# Antibody Fv variants against a DUF4351 domain-containing protein from Halarsenatibacter silvermanii

Target sequence: MDFEEKLAELGLDEEMDAGVLQTRRRGALDVIKLLLDRRFSEEENKKAEKLLADCSYAELLFVVDRISEIKTLDDLKQLL

Starting Fv, numbered sequentially along each chain: VH: QVQLQESGPGLVKPSETLSLTCTVSGYSHGPKIYWNWIRQPFGKGLEWMGYISRDGSTNFNPSLKNRVTISRDTSKNQFSLKLSSVTAADTAVYYCARLRLAHGMDYWGQGTTVTVSS VL: DIQMTQSPSSLSASVGDRVTITCRASQDISDFLNWYQQKPGKAPKLLIYYADDLKSGVPSRFSGSGSGTDYTFTISSLQPEDIATYFCQQYGGGTVTFGGGTKLEIK

In silico complex, binder last:
Amino acid sequence: MDFEEKLAELGLDEEMDAGVLQTRRRGALDVIKLLLDRRFSEEENKKAEKLLADCSYAELLFVVDRISEIKTLDDLKQLL
Amino acid sequence: QVQLQESGPGLVKPSETLSLTCTVSGYSHGPKIYWNWIRQPFGKGLEWMGYISRDGSTNFNPSLKNRVTISRDTSKNQFSLKLSSVTAADTAVYYCARLRLAHGMDYWGQGTTVTVSS
Amino acid sequence: DIQMTQSPSSLSASVGDRVTITCRASQDISDFLNWYQQKPGKAPKLLIYYADDLKSGVPSRFSGSGSGTDYTFTISSLQPEDIATYFCQQYGGGTVTFGGGTKLEIK
Repeated sequence: MDFEEKLAELGLDEEMDAGVLQTRRRGALDVIKLLLDRRFSEEENKKAEKLLADCSYAELLFVVDRISEIKTLDDLKQLL
Repeated sequence: QVQLQESGPGLVKPSETLSLTCTVSGYSHGPKIYWNWIRQPFGKGLEWMGYISRDGSTNFNPSLKNRVTISRDTSKNQFSLKLSSVTAADTAVYYCARLRLAHGMDYWGQGTTVTVSS
Repeated sequence: DIQMTQSPSSLSASVGDRVTITCRASQDISDFLNWYQQKPGKAPKLLIYYADDLKSGVPSRFSGSGSGTDYTFTISSLQPEDIATYFCQQYGGGTVTFGGGTKLEIK
């Protein structure tokens, strides 16, 4: 499933209030960080944090959808 | 395989608007894709002009002030550049390029020369 | 905005030499730094991305290193076909900046 198809499936191809997006983005990012913290080395986590910081809510949900497949930093980079 | 191709007029009169289109063929994977315009005056370095991302957000080179507009037509797999109020200093080769967040600018168009002259 | 200082601006070396080019960013760009080769009349070609990852099909004599603000591009053994201009490019601050370029010539 490509990115645009995932957006439509989640109902994110429509406009949403900016404040709601920021709150939901923060929550998605926190969950991803929690799950990857146990899989990645400290160095990998620092790099992953920088990659994820540039991601929107929709982009983070794309990562969440595939979280079980991300074992290393290279797996995350391959998605992005 | 992805291919990018610039198209548009090669000659533009001063004070008019430069308008170019990049046609994208091939599928681009991943959410973090940025569609860029870059220019290069003959014998000089590369100047980034701006991008439009896969999610529709834009960002522009501050040194070009508010002269630059970048837009997308997803139905035609195209993105476009408009540069207003051109002068001879805007004479350059113009490139479009795909940037992926973790993979760099891996595909470029061949470039198209735009000359600003009376 | 983020400034990129690329040095040297030109370089002359012999076949077989180790060549080093540096880029310094005005602030931490978190490894969002790419290296390109450009030959006359051609579009730039990506060699190294994300500071140190080698693009598929690029010869292993090319490499990148560095972190934070200081990044280095190396050709371990210069070949005649490596005559080109090389550019670094950052995208770590939300905008894109190219280094000024390094024109590489063979003695």

All structures and binding outcomes here are computational predictions, and none has been measured.

## VH A102G

VH A102G was computed to be strongly unfavorable relative to the starting design, which served as the parent. VH A102, in CDR-H3, had packed against target K77 and L80. With glycine there, the complex could not be modelled with confidence. Glycine removes the methyl group and gives the backbone more freedom, so the mutation may have cost both a close nonpolar contact and some of the loop's shape.

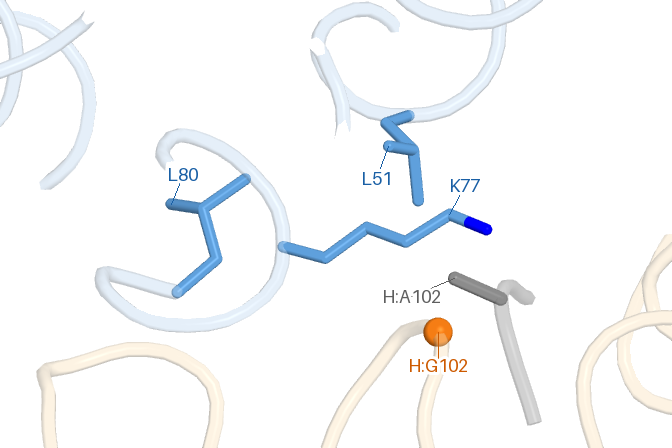
VH A102G, with the old side chain in gray, the new residue in orange and target L51, K77 and L80 in blue. These views use one predicted model apiece and draw its polar contacts as dashes; the text goes by what most predictions agree on, which may be fewer bonds.

## VH L101T

The VH L101T variant was predicted to bind more weakly than the parent. This CDR-H3 leucine had rested against target L51, D54 and L80, and the threonine variant gave no reliable binding geometry. Threonine is shorter, more polar and branched close to the backbone, so it probably could not cover the target's leucines as well.

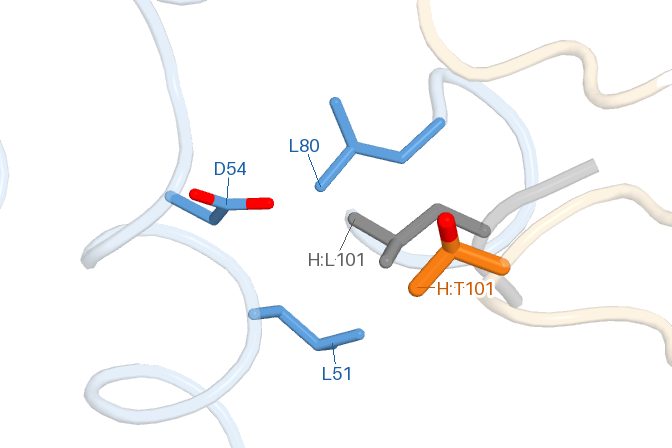
VH L101T, shown with target L51, D54 and L80.

## VH Y27R

Predicted binding was about the same with VH Y27R, and the parent was retained. The tyrosine, in CDR-H1, had packed against target D2 and formed a hydrogen bond with it. Arginine could in principle pair with that aspartate, but it made no persistent contact with the target. The tyrosine's interaction therefore appeared to contribute little.

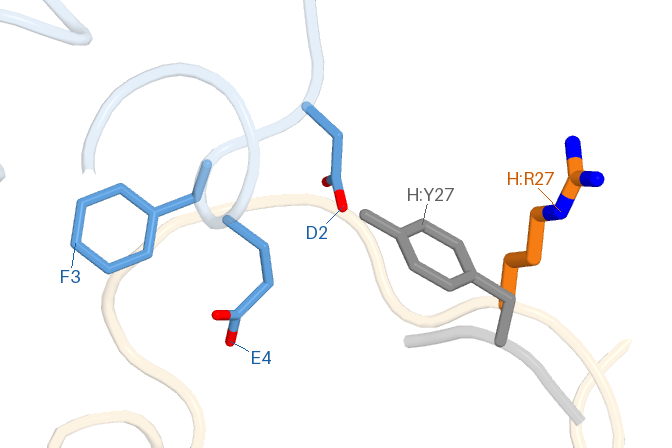
VH Y27R, shown with target D2, F3 and E4.

## VH Y34K

VH Y34K was computed to be unfavorable. In the parent, this CDR-H1 tyrosine donated a hydrogen bond to target D54. A lysine might have offered a salt bridge instead, but the variant's placement on the target was uncertain. One possibility is that the rigid ring helped support the binding loops in a way that a flexible, charged chain could not.

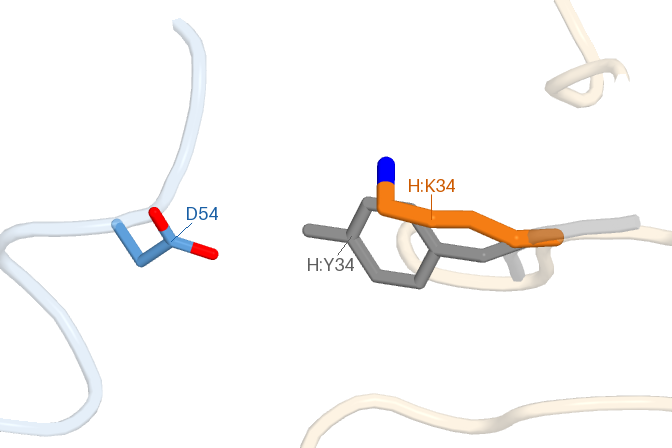
VH Y34K, shown with target D54.

## VH Y27F + VL D53Q

Combining VH Y27F with VL D53Q gave a variant predicted to bind much more weakly. No dependable model of the complex emerged. Phenylalanine lacks the hydroxyl that VH Y27 could offer target D2, and glutamine lacks the charge with which VL D53, in CDR-L2, had formed a salt bridge to target K77. The tolerance for VH Y27R made the missing salt bridge the likelier cause, but neither mutation was tested alone.

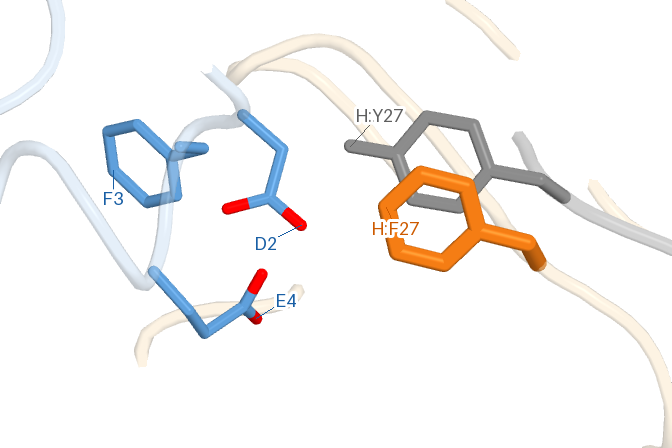
The VH Y27F mutation, shown with target D2, F3 and E4.

## VL S30D

VL S30D left predicted binding essentially unchanged and was not kept. The CDR-L1 serine had packed against target K50, and aspartate preserved that contact while adding a salt bridge. Elsewhere, target D54 lost its packing and salt bridge with VH K32, along with its hydrogen bond to VH Y34. The new charge pair may have been offset by those losses, or may have been worth little in competition with water.

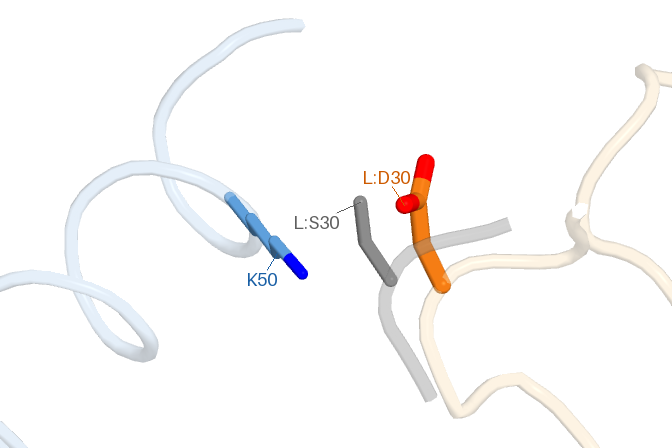
VL S30D, shown with target K50.

## VH Y27I

The computed effect of VH Y27I was neutral, so the starting design remained the parent. Isoleucine did not maintain the tyrosine's contacts with target D2 or find another steady partner, and VH K32 stopped packing against target C55. Both a charged and an aliphatic replacement had now been tolerated, suggesting that this position was peripheral to the interface.

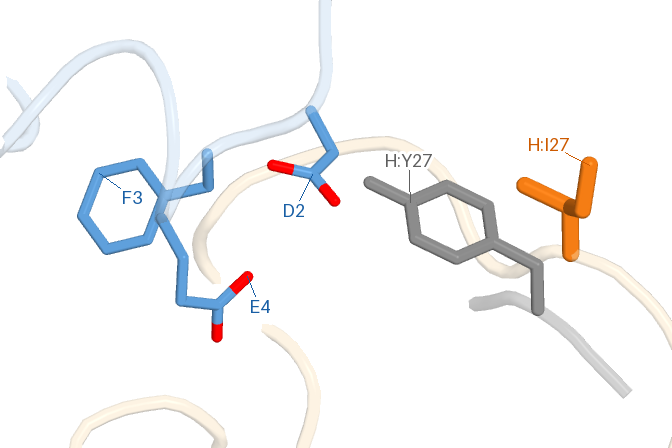
VH Y27I, shown with target D2, F3 and E4.

## VL Y50F + VL G93P

The variant carrying VL Y50F + VL G93P was predicted to bind more tightly and became the parent. In CDR-L2, VL Y50 had packed against target L51 and K77. Phenylalanine kept those contacts and also reached target K47. A nonpolar ring can suit such a site because lysines have long hydrocarbon stems beneath their charged tips.

VL position 93, in CDR-L3, had no lasting target contact as either glycine or proline, although proline may have stiffened the loop. Because the mutations were made together, the gain could not be assigned to either.

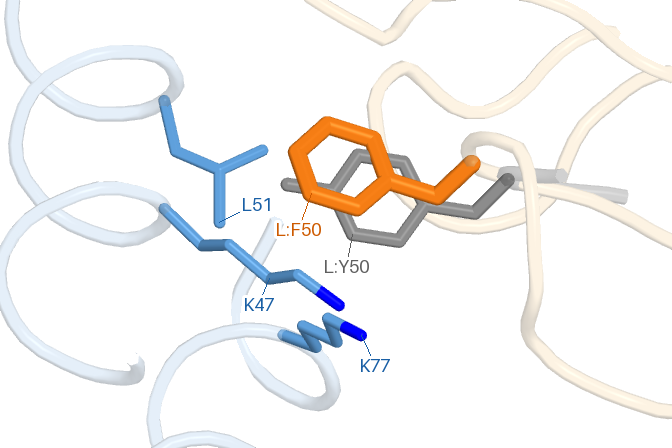
The VL Y50F mutation, shown with target K47, L51 and K77.

## VH A102E

VH A102E was computed to be highly unfavorable against the new parent. The alanine's packing on target K77 and L80 gave way to a complex whose arrangement could not be predicted reliably. Although a nearby lysine might seem to invite glutamate, the longer side chain probably lacked room, and its charge would have been costly to bury beside a leucine.

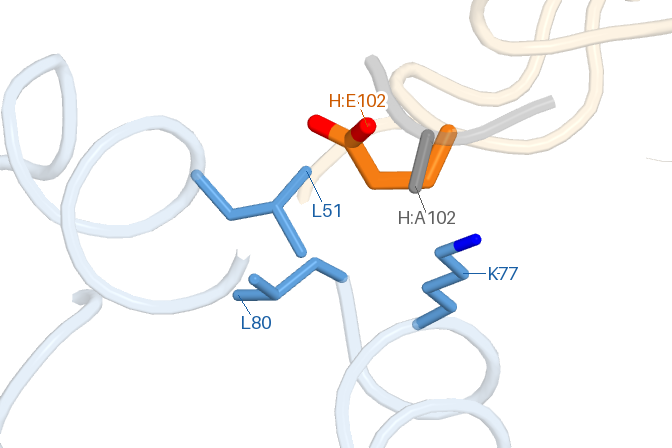
VH A102E, shown with target L51, K77 and L80.

## VH P31F

With VH P31F, the Fv was predicted to bind more tightly, and this variant became the parent. The CDR-H1 proline had packed against target F3, E59, F62 and L80. Phenylalanine retained these contacts, extended to target V63 and L79, and formed a backbone-to-backbone hydrogen bond with L79. VH K32 and VH R100 also gained packing against target L80, while VH Y27 lost its hydrogen bond to target D2.

The larger ring probably filled this mostly hydrophobic patch more completely. Replacing proline also frees a backbone NH, which may have allowed the new hydrogen bond.

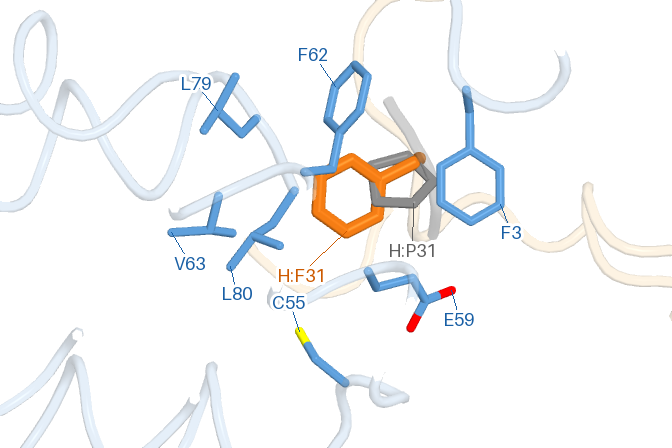
VH P31F, shown with target F3, C55, E59, F62, V63, L79 and L80.

## VH A102V

The VH A102V variant was predicted to bind far more weakly than the parent. Valine is nonpolar, like the alanine that sat against target K77 and L80, yet it yielded no trustworthy model of the complex. Charge could not explain this result. Together with the glycine and glutamate variants, it suggested a tight space that suited a methyl group and little more.

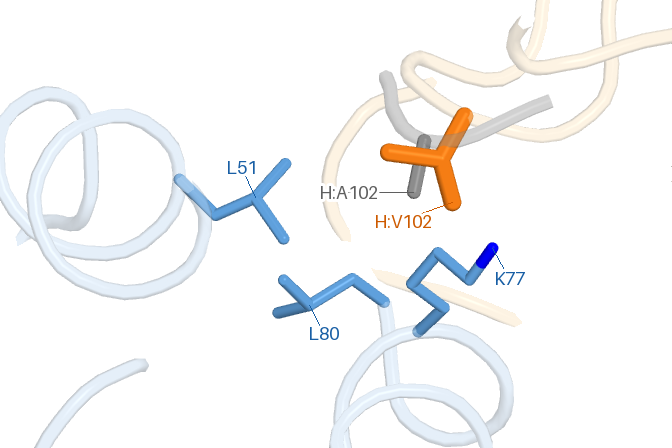
VH A102V, shown with target L51, K77 and L80.

## VH G30H + VH F31Y

Together, VH G30H and VH F31Y were computed to be strongly unfavorable. In CDR-H1, VH G30 had only grazed target Q78, L79 and L80, and histidine brushed Q78 alone. Tyrosine at VH position 31 still packed against target F3, F62 and L79, but lost the contacts with E59, V63 and L80 and the backbone hydrogen bond to L79.

CDR-H3 also loosened: VH R100 no longer packed against target L80, and VH L101 lost its packing on target D54 and its backbone hydrogen bond to L80. New salt bridges from VL D28 to target K46 and from VL D31 to target K47 evidently did not compensate. The histidine may have displaced the loop, or the tyrosine hydroxyl may have fitted the hydrophobic patch poorly, but this variant could not separate the two.

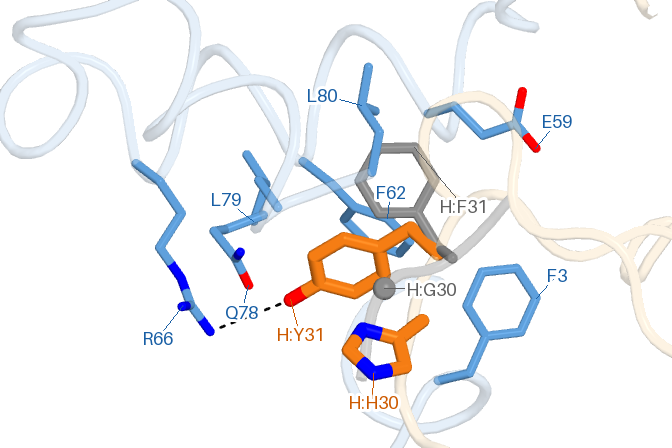
VH G30H + VH F31Y, shown with target F3, E59, F62, R66, Q78, L79 and L80.

## VH G30F

On its own, VH G30F led to weaker predicted binding. Where glycine had lain lightly against target Q78, L79 and L80, phenylalanine made only a glancing contact with Q78. The neighboring VH F31 lost its packing on target V63 and its backbone hydrogen bond to target L79, and VH R100 lost its packing on target L80.

The light chain gained a salt bridge from VL D28 to target K46, a hydrogen bond from VL S30 to target K50, and packing of VL D31 on target K47. This resembled the shift in the preceding variant, suggesting that bulk at VH position 30 disturbed the seating of VH F31.

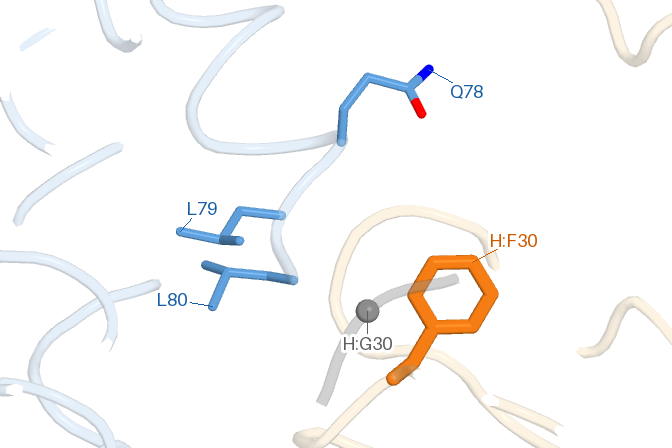
VH G30F, shown with target Q78, L79 and L80.

## VH A102Q

A large unfavorable effect was computed for VH A102Q. With glutamine replacing the alanine against target K77 and L80, the prediction did not settle on a credible complex. Glutamine is about the size of glutamate but uncharged, which again pointed to limited space. Crowding would account for all the larger replacements, while glycine presumably offered too little packing or too much flexibility.

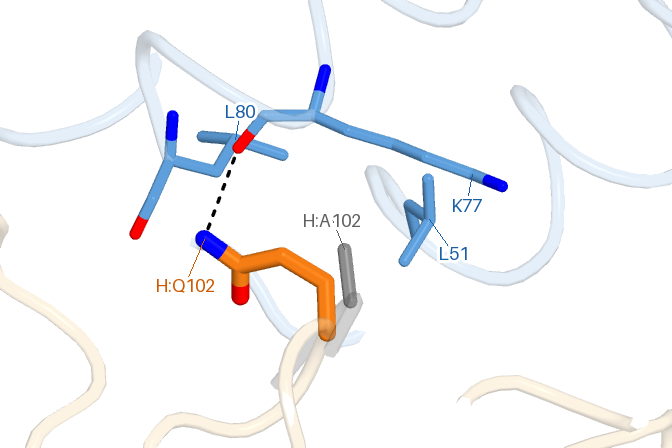
VH A102Q, shown with target L51, K77 and L80.

## VL D31W

VL D31W was computed to be favorable and was carried forward. This CDR-L1 aspartate had paired with target K47 in the starting design, but in the current parent it packed against target K50 and formed a salt bridge there. Tryptophan gave up the charge pair and packed across target K46, K47 and K50. Its broad ring probably gained more by covering the lysine stems than aspartate had from an exposed salt bridge.

The gain came despite some changes elsewhere. VL D53 lay close to the like-charged target D74, VH L101 lost its packing on target D54, and VH H103 lost its packing on target K77.

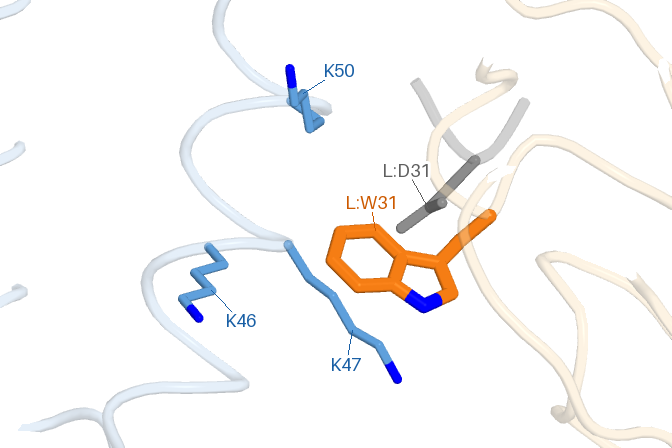
VL D31W, shown with target K46, K47 and K50.

## VL F50D

Introducing VL F50D weakened predicted binding, so the parent was kept. Aspartate formed a salt bridge with target K77 but gave up the ring's packing against target K47, L51 and K77. The heavy-chain contacts also rearranged. Backbone hydrogen bonds from VH F31 to target L79 and from VH L101 to target L80 were replaced by bonds from VH F31 and VH K32 to L80, and VH A102 shifted its packing from target L80 to L51. As at VL position 31, aromatic coverage appeared more valuable than a charge pair.

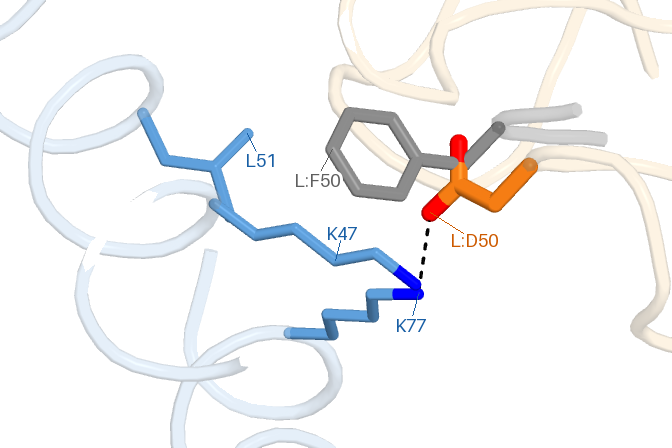
VL F50D, shown with target K47, L51 and K77.

## The resulting design

The best design carried VH P31F + VL D31W + VL Y50F + VL G93P. It was predicted to bind much more tightly than the starting Fv, and its interface was modelled with confidence.

Final sequence: VH: QVQLQESGPGLVKPSETLSLTCTVSGYSHGFKIYWNWIRQPFGKGLEWMGYISRDGSTNFNPSLKNRVTISRDTSKNQFSLKLSSVTAADTAVYYCARLRLAHGMDYWGQGTTVTVSS VL: DIQMTQSPSSLSASVGDRVTITCRASQDISWFLNWYQQKPGKAPKLLIYFADDLKSGVPSRFSGSGSGTDYTFTISSLQPEDIATYFCQQYGPGTVTFGGGTKLEIK

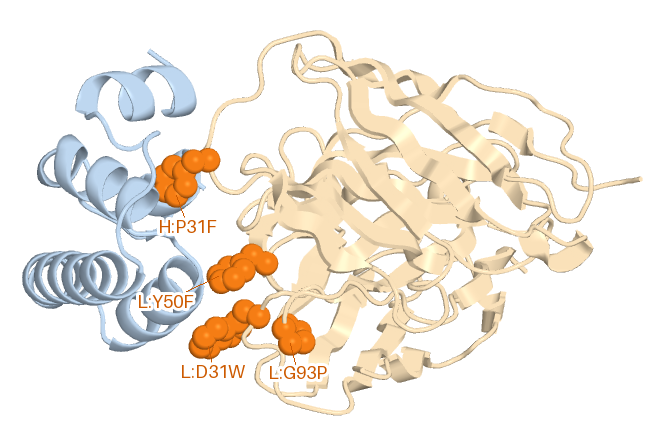
The whole final complex, with the target in pale blue, the Fv in pale orange and side chains that differ from the start as orange spheres.

## What the target wants from a binder

The predictions favored close nonpolar packing on both chains. In VH, they preferred phenylalanine at position 31 against target F3, F62, V63, L79 and L80, with glycine beside it at position 30. They also favored leucine at VH 101 against target L51, and alanine at VH 102 against target K77 and L80. In VL, they favored aromatic rings over the target's lysine-rich surface: tryptophan at position 31 across K46, K47 and K50, and phenylalanine at position 50 against K47, L51 and K77. The latter arrived with VL G93P, whose contribution remained unknown.

Polar contacts surrounded this packing. VH K32 formed salt bridges with target D54 and E59, VL D52 paired with target K47, and VL D53 paired with target K77, though none was tested in isolation. Tyrosine was preferred to lysine at VH 34, while VH 27 tolerated both arginine and isoleucine.

The predictions argued against making VH 102 larger or smaller, adding bulk at VH 30, putting a short polar residue at VH 101, or trading a well-packed aromatic ring for a salt bridge. Introducing an opposite charge near a charged target residue did not improve predicted binding in any variant.